# Mutating a minibinder against a plant cystatin

The target is a cystatin domain-containing protein from a flowering plant (Mesangiospermae), and the sequence used here may be just one domain of it.

Target sequence: MARKSGSLVGGWKPIEDIKDPHVQELGEFAVSEHNKEAKKNLKFDQVVRGDTQVVSGLKYRLVVTAKDGSVKNEYEAIVWEKAWLGFKNLTSFKQL

Its binding site is made up of the N-terminal segment, a central loop with its flanking strands, and a short helical turn bearing a tryptophan. The binder has 64 residues and lays two helices across this surface.

Starting binder: QSAREIRRERRNAAEIWDYNADEILYYVKRGFTPEEAARIDELDKNNEYISIVLEKLEEKLEAQ

Co-folded model of the target and the binder:
Amino acid sequence: MARKSGSLVGGWKPIEDIKDPHVQELGEFAVSEHNKEAKKNLKFDQVVRGDTQVVSGLKYRLVVTAKDGSVKNEYEAIVWEKAWLGFKNLTSFKQL
Amino acid sequence: QSAREIRRERRNAAEIWDYNADEILYYVKRGFTPEEAARIDELDKNNEYISIVLEKLEEKLEAQ
Repeated sequence: MARKSGSLVGGWKPIEDIKDPHVQELGEFAVSEHNKEAKKNLKFDQVVRGDTQVVSGLKYRLVVTAKDGSVKNEYEAIVWEKAWLGFKNLTSFKQL
Repeated sequence: QSAREIRRERRNAAEIWDYNADEILYYVKRGFTPEEAARIDELDKNNEYISIVLEKLEEKLEAQ
């Protein structure tokens, strides 16, 4: 399957207010969950940009900054959330 | 079924999907009651179905 119909519905939309407390909380959640799974000790700094996508639930594609020791790096996290069910899950985390 | 009819169905389904998605995003941003959470879940499930319909319509257009 080469392409889905993303141009009509379900595409990524930029987050207009990146400082929204919920967005920042999801970024912090992503770093915390990554630390648990990867046995790391990254220190969440902030979410600097991202996108949302409505699918089954919402997907957030967040670019966060986090400190690895004394070095600040950027990471891309994908968080899947159904806030109305109290559900969220880190589905992807990678250094940019 | 003609390409024109398929494109009309796709447009109509996408409009419903967009309306539902906007309502979900509105509640997520504003916050919601337990009654509203049930409504959001219904909208989310409906849009999951509509997404399947849209995928099938797109496959039909690509086969034209």

The binder's first helix runs from target L8 and V9, past V54, to W84. Its second helix returns from target W84, past S56 and G57, to V9.

Each mutant is compared with the template, meaning the best design so far. All structures and outcomes here come from computer predictions assessed at the interface, and none has been measured.

## 1. What does E62W do near the binder's C-terminus?

Binder E62, at the end of the second helix, only grazes target R3. With tryptophan there, predicted binding is sharply reduced, and the binder can no longer be placed reliably on the target. So faint an original contact does not explain the loss. The template keeps E62.

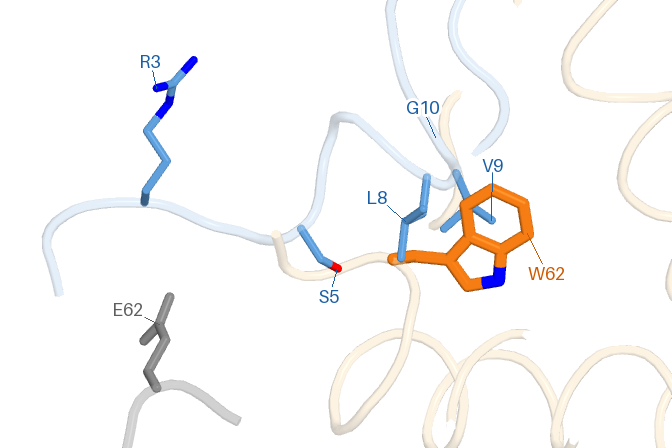
E62W overlaid on the template's pose near target R3, S5 and L8, with the old side chain gray, the new one orange and target residues blue. Here and below, any dashes link polar atoms that lie close in one sampled model; some don't hold up in repeat predictions, and the text doesn't count them.

## 2. How does the longer acid of D41E fare?

Binder D41, in the second helix, lies against target W84 and hydrogen-bonds to it. The mutant scores level with the template and is not kept. Glutamate preserves both interactions, although binder A37 loses touch with W84. This template seems able to absorb the extra methylene group.

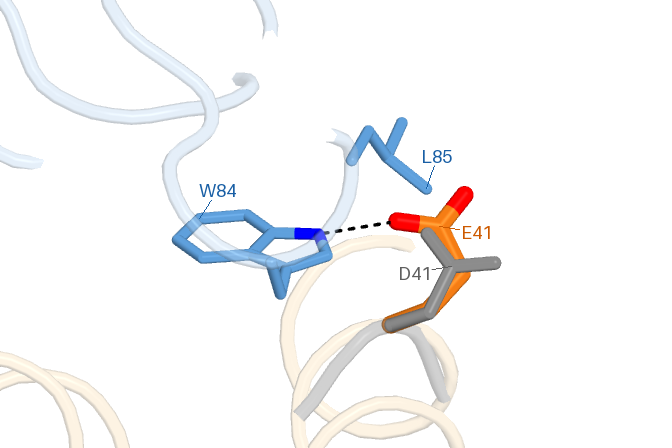
D41E beside target W84 and L85.

## 3. What happens when D44S removes a charge?

Binder D44, one turn further along, forms a salt bridge with target K82, hydrogen-bonds to the backbone of G57 and rests against S56 and W84. The serine mutant is expected to be a weaker binder and is dropped. Its placement is uncertain, plausibly because a short, neutral side chain cannot replace the charge pairing with K82.

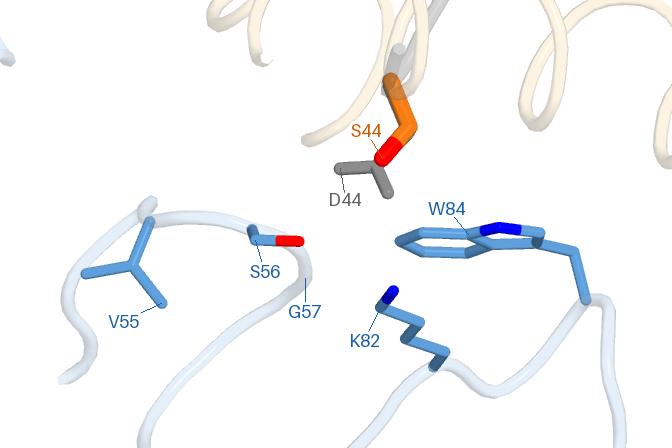
D44S among target S56, G57, K82 and W84.

## 4. How does an aromatic ring behave in R10Y?

Binder R10, early in the first helix, leans on target L8. Predicted binding is essentially unchanged by tyrosine, so R10 stays. The ring merely brushes target R3, and the hydrogen bond between binder D41 and target W84 disappears. The arginine's contact with L8 appears to contribute little.

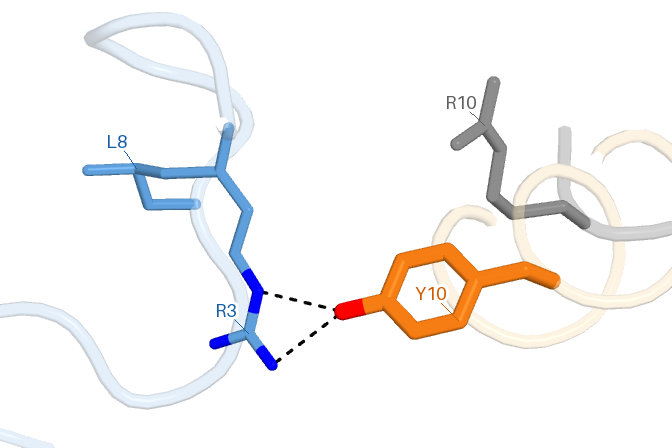
R10Y with target R3 and L8.

## 5. What about an aliphatic side chain, as in R10L?

Leucine now replaces the same arginine next to target L8. The modelled interface neither improves nor deteriorates, and the template stands. Binder L10 finds no lasting partner on the target, which again suggests a peripheral position.

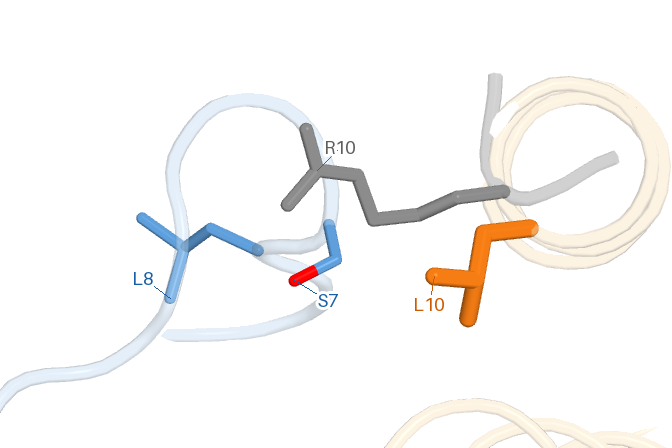
R10L near target S7 and L8.

## 6. What follows from the smaller ring of W17F?

Binder W17, in the first helix, covers target V9, G10 and V54. Phenylalanine is predicted to boost binding, and this mutant becomes the template. F17 retains only the V9 contact, but binder E48 in the second helix gains a hydrogen bond to target S56 and a salt bridge with K82. The smaller ring may let the binder settle so that these polar groups meet.

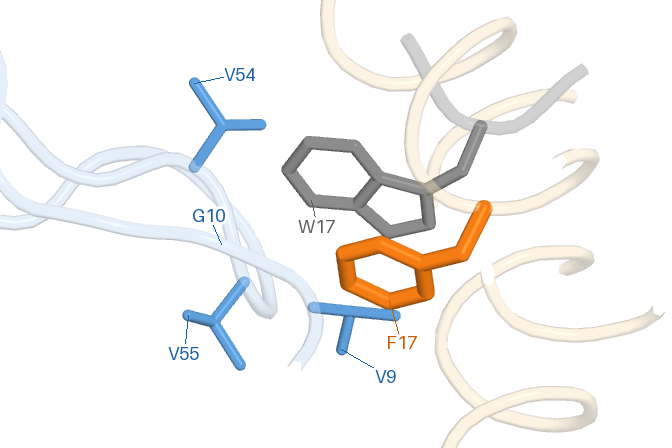
W17F facing target V9, G10, V54 and V55.

## 7. How does the interface respond to I24Y?

Binder I24, in the first helix, touches target W84. The tyrosine mutant scores below the template and is discarded. Yet Y24 reaches target V54 as well as W84 and hydrogen-bonds to the G57 backbone, while binder D44 adds a hydrogen bond to target S56. These contacts do not account for the decline; crowding or the cost of burying a hydroxyl might.

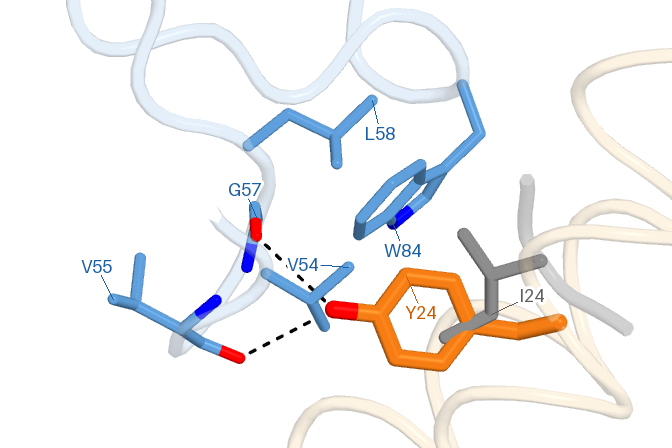
I24Y among target V54, G57 and W84.

## 8. What does D41E do alongside F17?

Binder D41 still sits against target W84 and hydrogen-bonds to it. This time glutamate makes the modelled interface deteriorate severely, and no dependable binding arrangement emerges. The template keeps D41. Only W17F separates this mutant from the second one, so the fit adopted with F17 may leave less room for a longer acid.

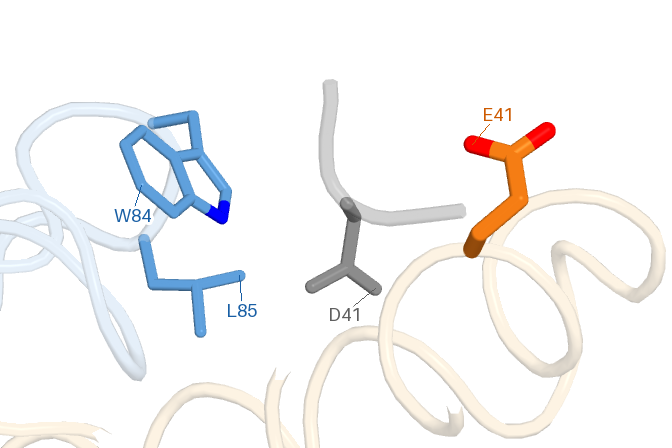
D41E overlaid on the template's pose beside target W84 and L85.

## 9. What comes of trading an acid for a ring in D18Y?

Binder D18, in the first helix, makes only glancing contact with target V9. The mutant scores about the same as the template and is not adopted. Y18 lies against target L8 and V9 and hydrogen-bonds to the L8 backbone. If this N-terminal segment is flexible, the cost of holding it still could offset the new contacts.

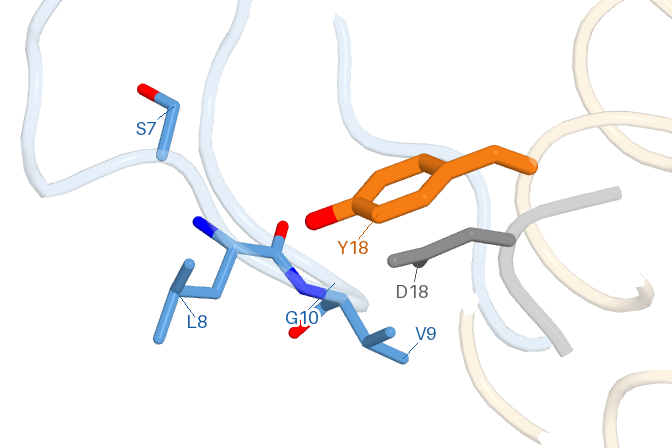
D18Y along target S7, L8, V9 and G10.

## 10. How does a large aromatic fare in D44W?

Binder D44 links target K82 and the G57 backbone while touching S56 and W84. Tryptophan is predicted to diminish binding greatly, so D44 remains. The mutant has no well-defined position on the target. A bulky indole probably crowds this polar junction, and it offers the lysine no negative charge.

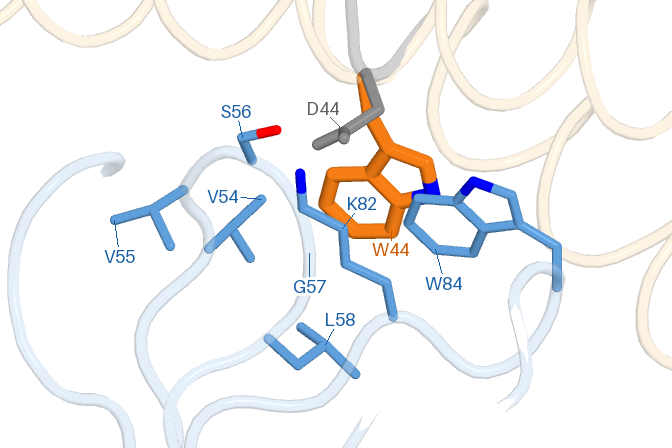
D44W surrounded by target S56, G57, K82 and W84.

## 11. What does added bulk do in A37Y?

Binder A37, early in the second helix, meets target W84 with just a methyl group. The modelled interface improves with tyrosine, and the mutation joins the template. Y37 also contacts W84, while binder V28 ceases to. A broad ring may cover the target's indole more fully than alanine does.

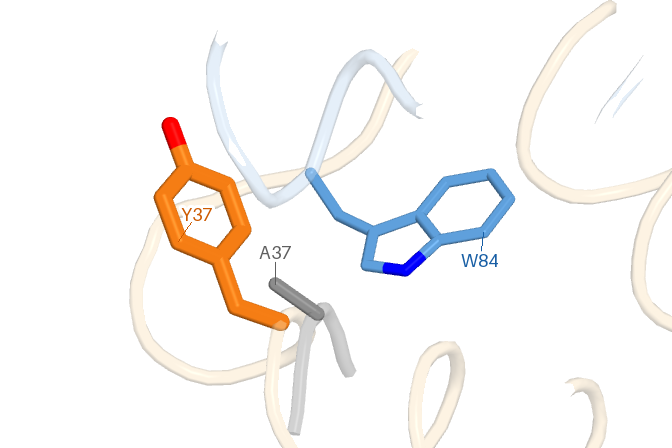
A37Y next to target W84.

## 12. How does D41E behave with Y37 nearby?

Binder D41, hydrogen-bonded to target W84 and nestled against it, now has a tyrosine one turn away. The glutamate mutant is expected to be a far weaker binder and is set aside. Its position on the target is again unresolved, consistent with templates containing F17 needing the shorter reach of aspartate.

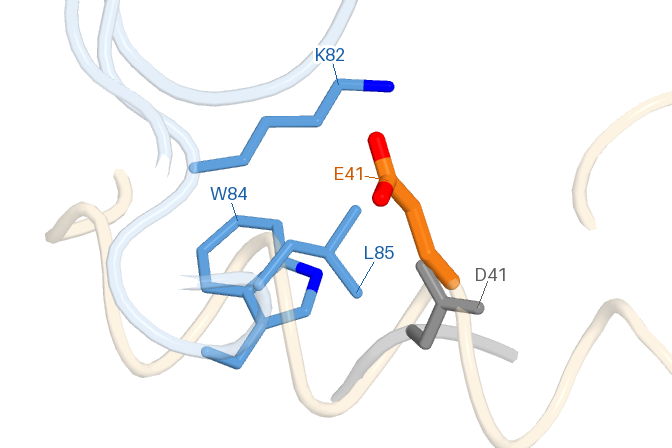
D41E overlaid on the template's pose near target K82, W84 and L85.

## 13. What is the effect of a polar ring in D44H?

Histidine replaces the binder aspartate that pairs with target K82, bonds to the G57 backbone and adjoins S56 and W84. The mutant scores far below the template, which retains D44. No trustworthy bound arrangement is found. Histidine can form hydrogen bonds but, like serine and tryptophan, lacks a negative charge, so a compact carboxylate seems to be what matters.

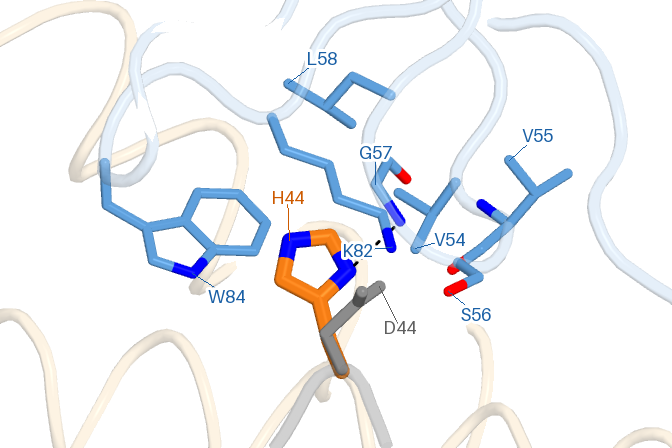
D44H among target S56, G57, K82 and W84.

## 14. What happens when S51F adds a hydrophobic group?

Binder S51, in the second helix, scarcely reaches target V55. Predicted binding is improved by phenylalanine, and the mutation is carried forward. F51 rests on target V9 and V55, and binder A14 gains contact with target L8. The ring probably fills a nonpolar gap between the target's N-terminal segment and central loop.

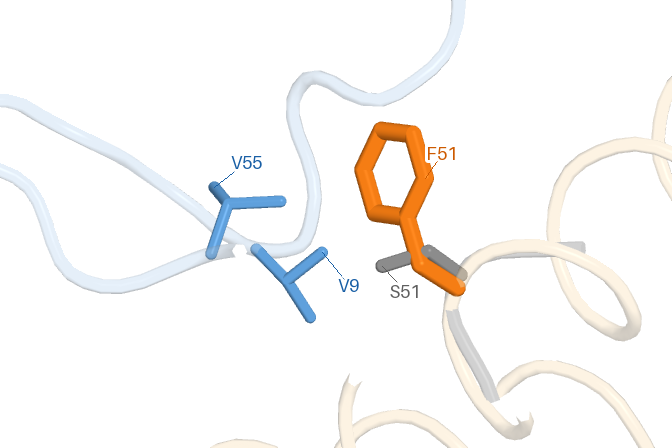
S51F with target V9 and V55.

## 15. What does restoring alanine with Y37A do?

Binder Y37 lies against target W84. Predicted binding holds roughly steady when it reverts to alanine, so the template keeps the tyrosine. A37 still touches W84, and binder L25, V28 and E48 pick up contacts with target L58, W84 and M1, respectively. These may compensate for the ring, whose advantage seems to fade once F51 is present.

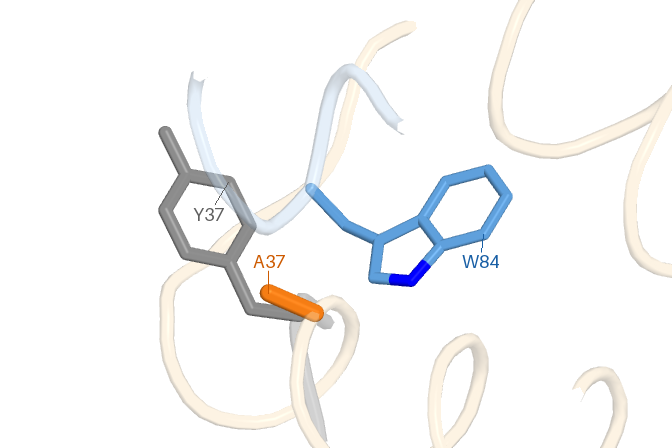
Y37A beside target W84.

## 16. How does an amide fare in L25Q?

Binder L25, in the first helix, sits on target V54. The glutamine mutant scores on a par with the template, and L25 stays. Q25 maintains the V54 contact and hydrogen-bonds to target T52. That bond may simply repay the cost of removing water from the amide.

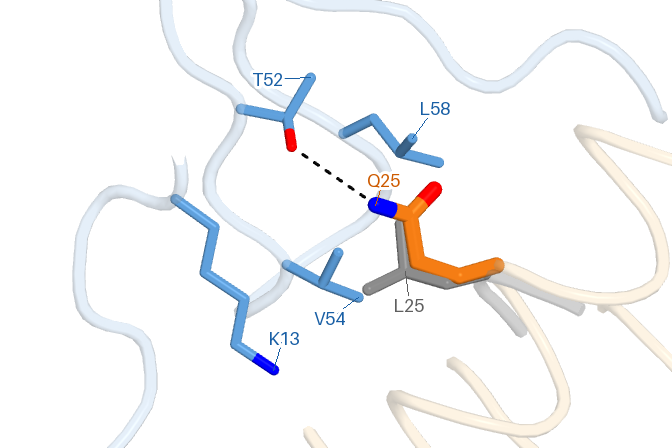
L25Q near target K13, T52, V54 and L58.

## The resulting design

The best design carries W17F, A37Y and S51F. Its interface is modelled with confidence, and it is expected to be a much stronger binder than the starting design.

Final binder: QSAREIRRERRNAAEIFDYNADEILYYVKRGFTPEEYARIDELDKNNEYIFIVLEKLEEKLEAQ

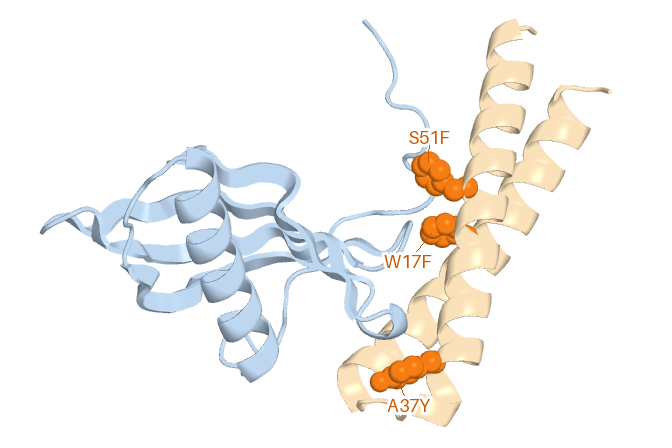
The final complex, with the target pale blue, the binder pale orange and the side chains changed by W17F, A37Y and S51F as orange spheres.

## What this target wants from a binder

The predictions favor hydrophobic cover on either side of an acidic center. On one side, binder I24, F32, Y37 and I40 surround target W84, although alanine serves about as well at position 37 in the final design. On the other, phenylalanines at binder positions 17 and 51 cover target V9 and V55. Binder A21 and L25 meet target V54, and glutamine is tolerated at position 25.

In the center, the models prefer aspartate at binder position 44, facing target K82 and the G57 backbone, and at position 41, hydrogen-bonded to target W84. Binder E48 supports them by engaging target S56 and K82.

The predictions argue against replacing binder D44, lengthening D41 once F17 is present, or introducing Y24 or W62. The mutations tried at binder positions 10 and 18 make little difference. Extra contacts alone are a poor guide: the hydrogen bonds made by binder Y18, Y24 and Q25 come with no gain in predicted binding.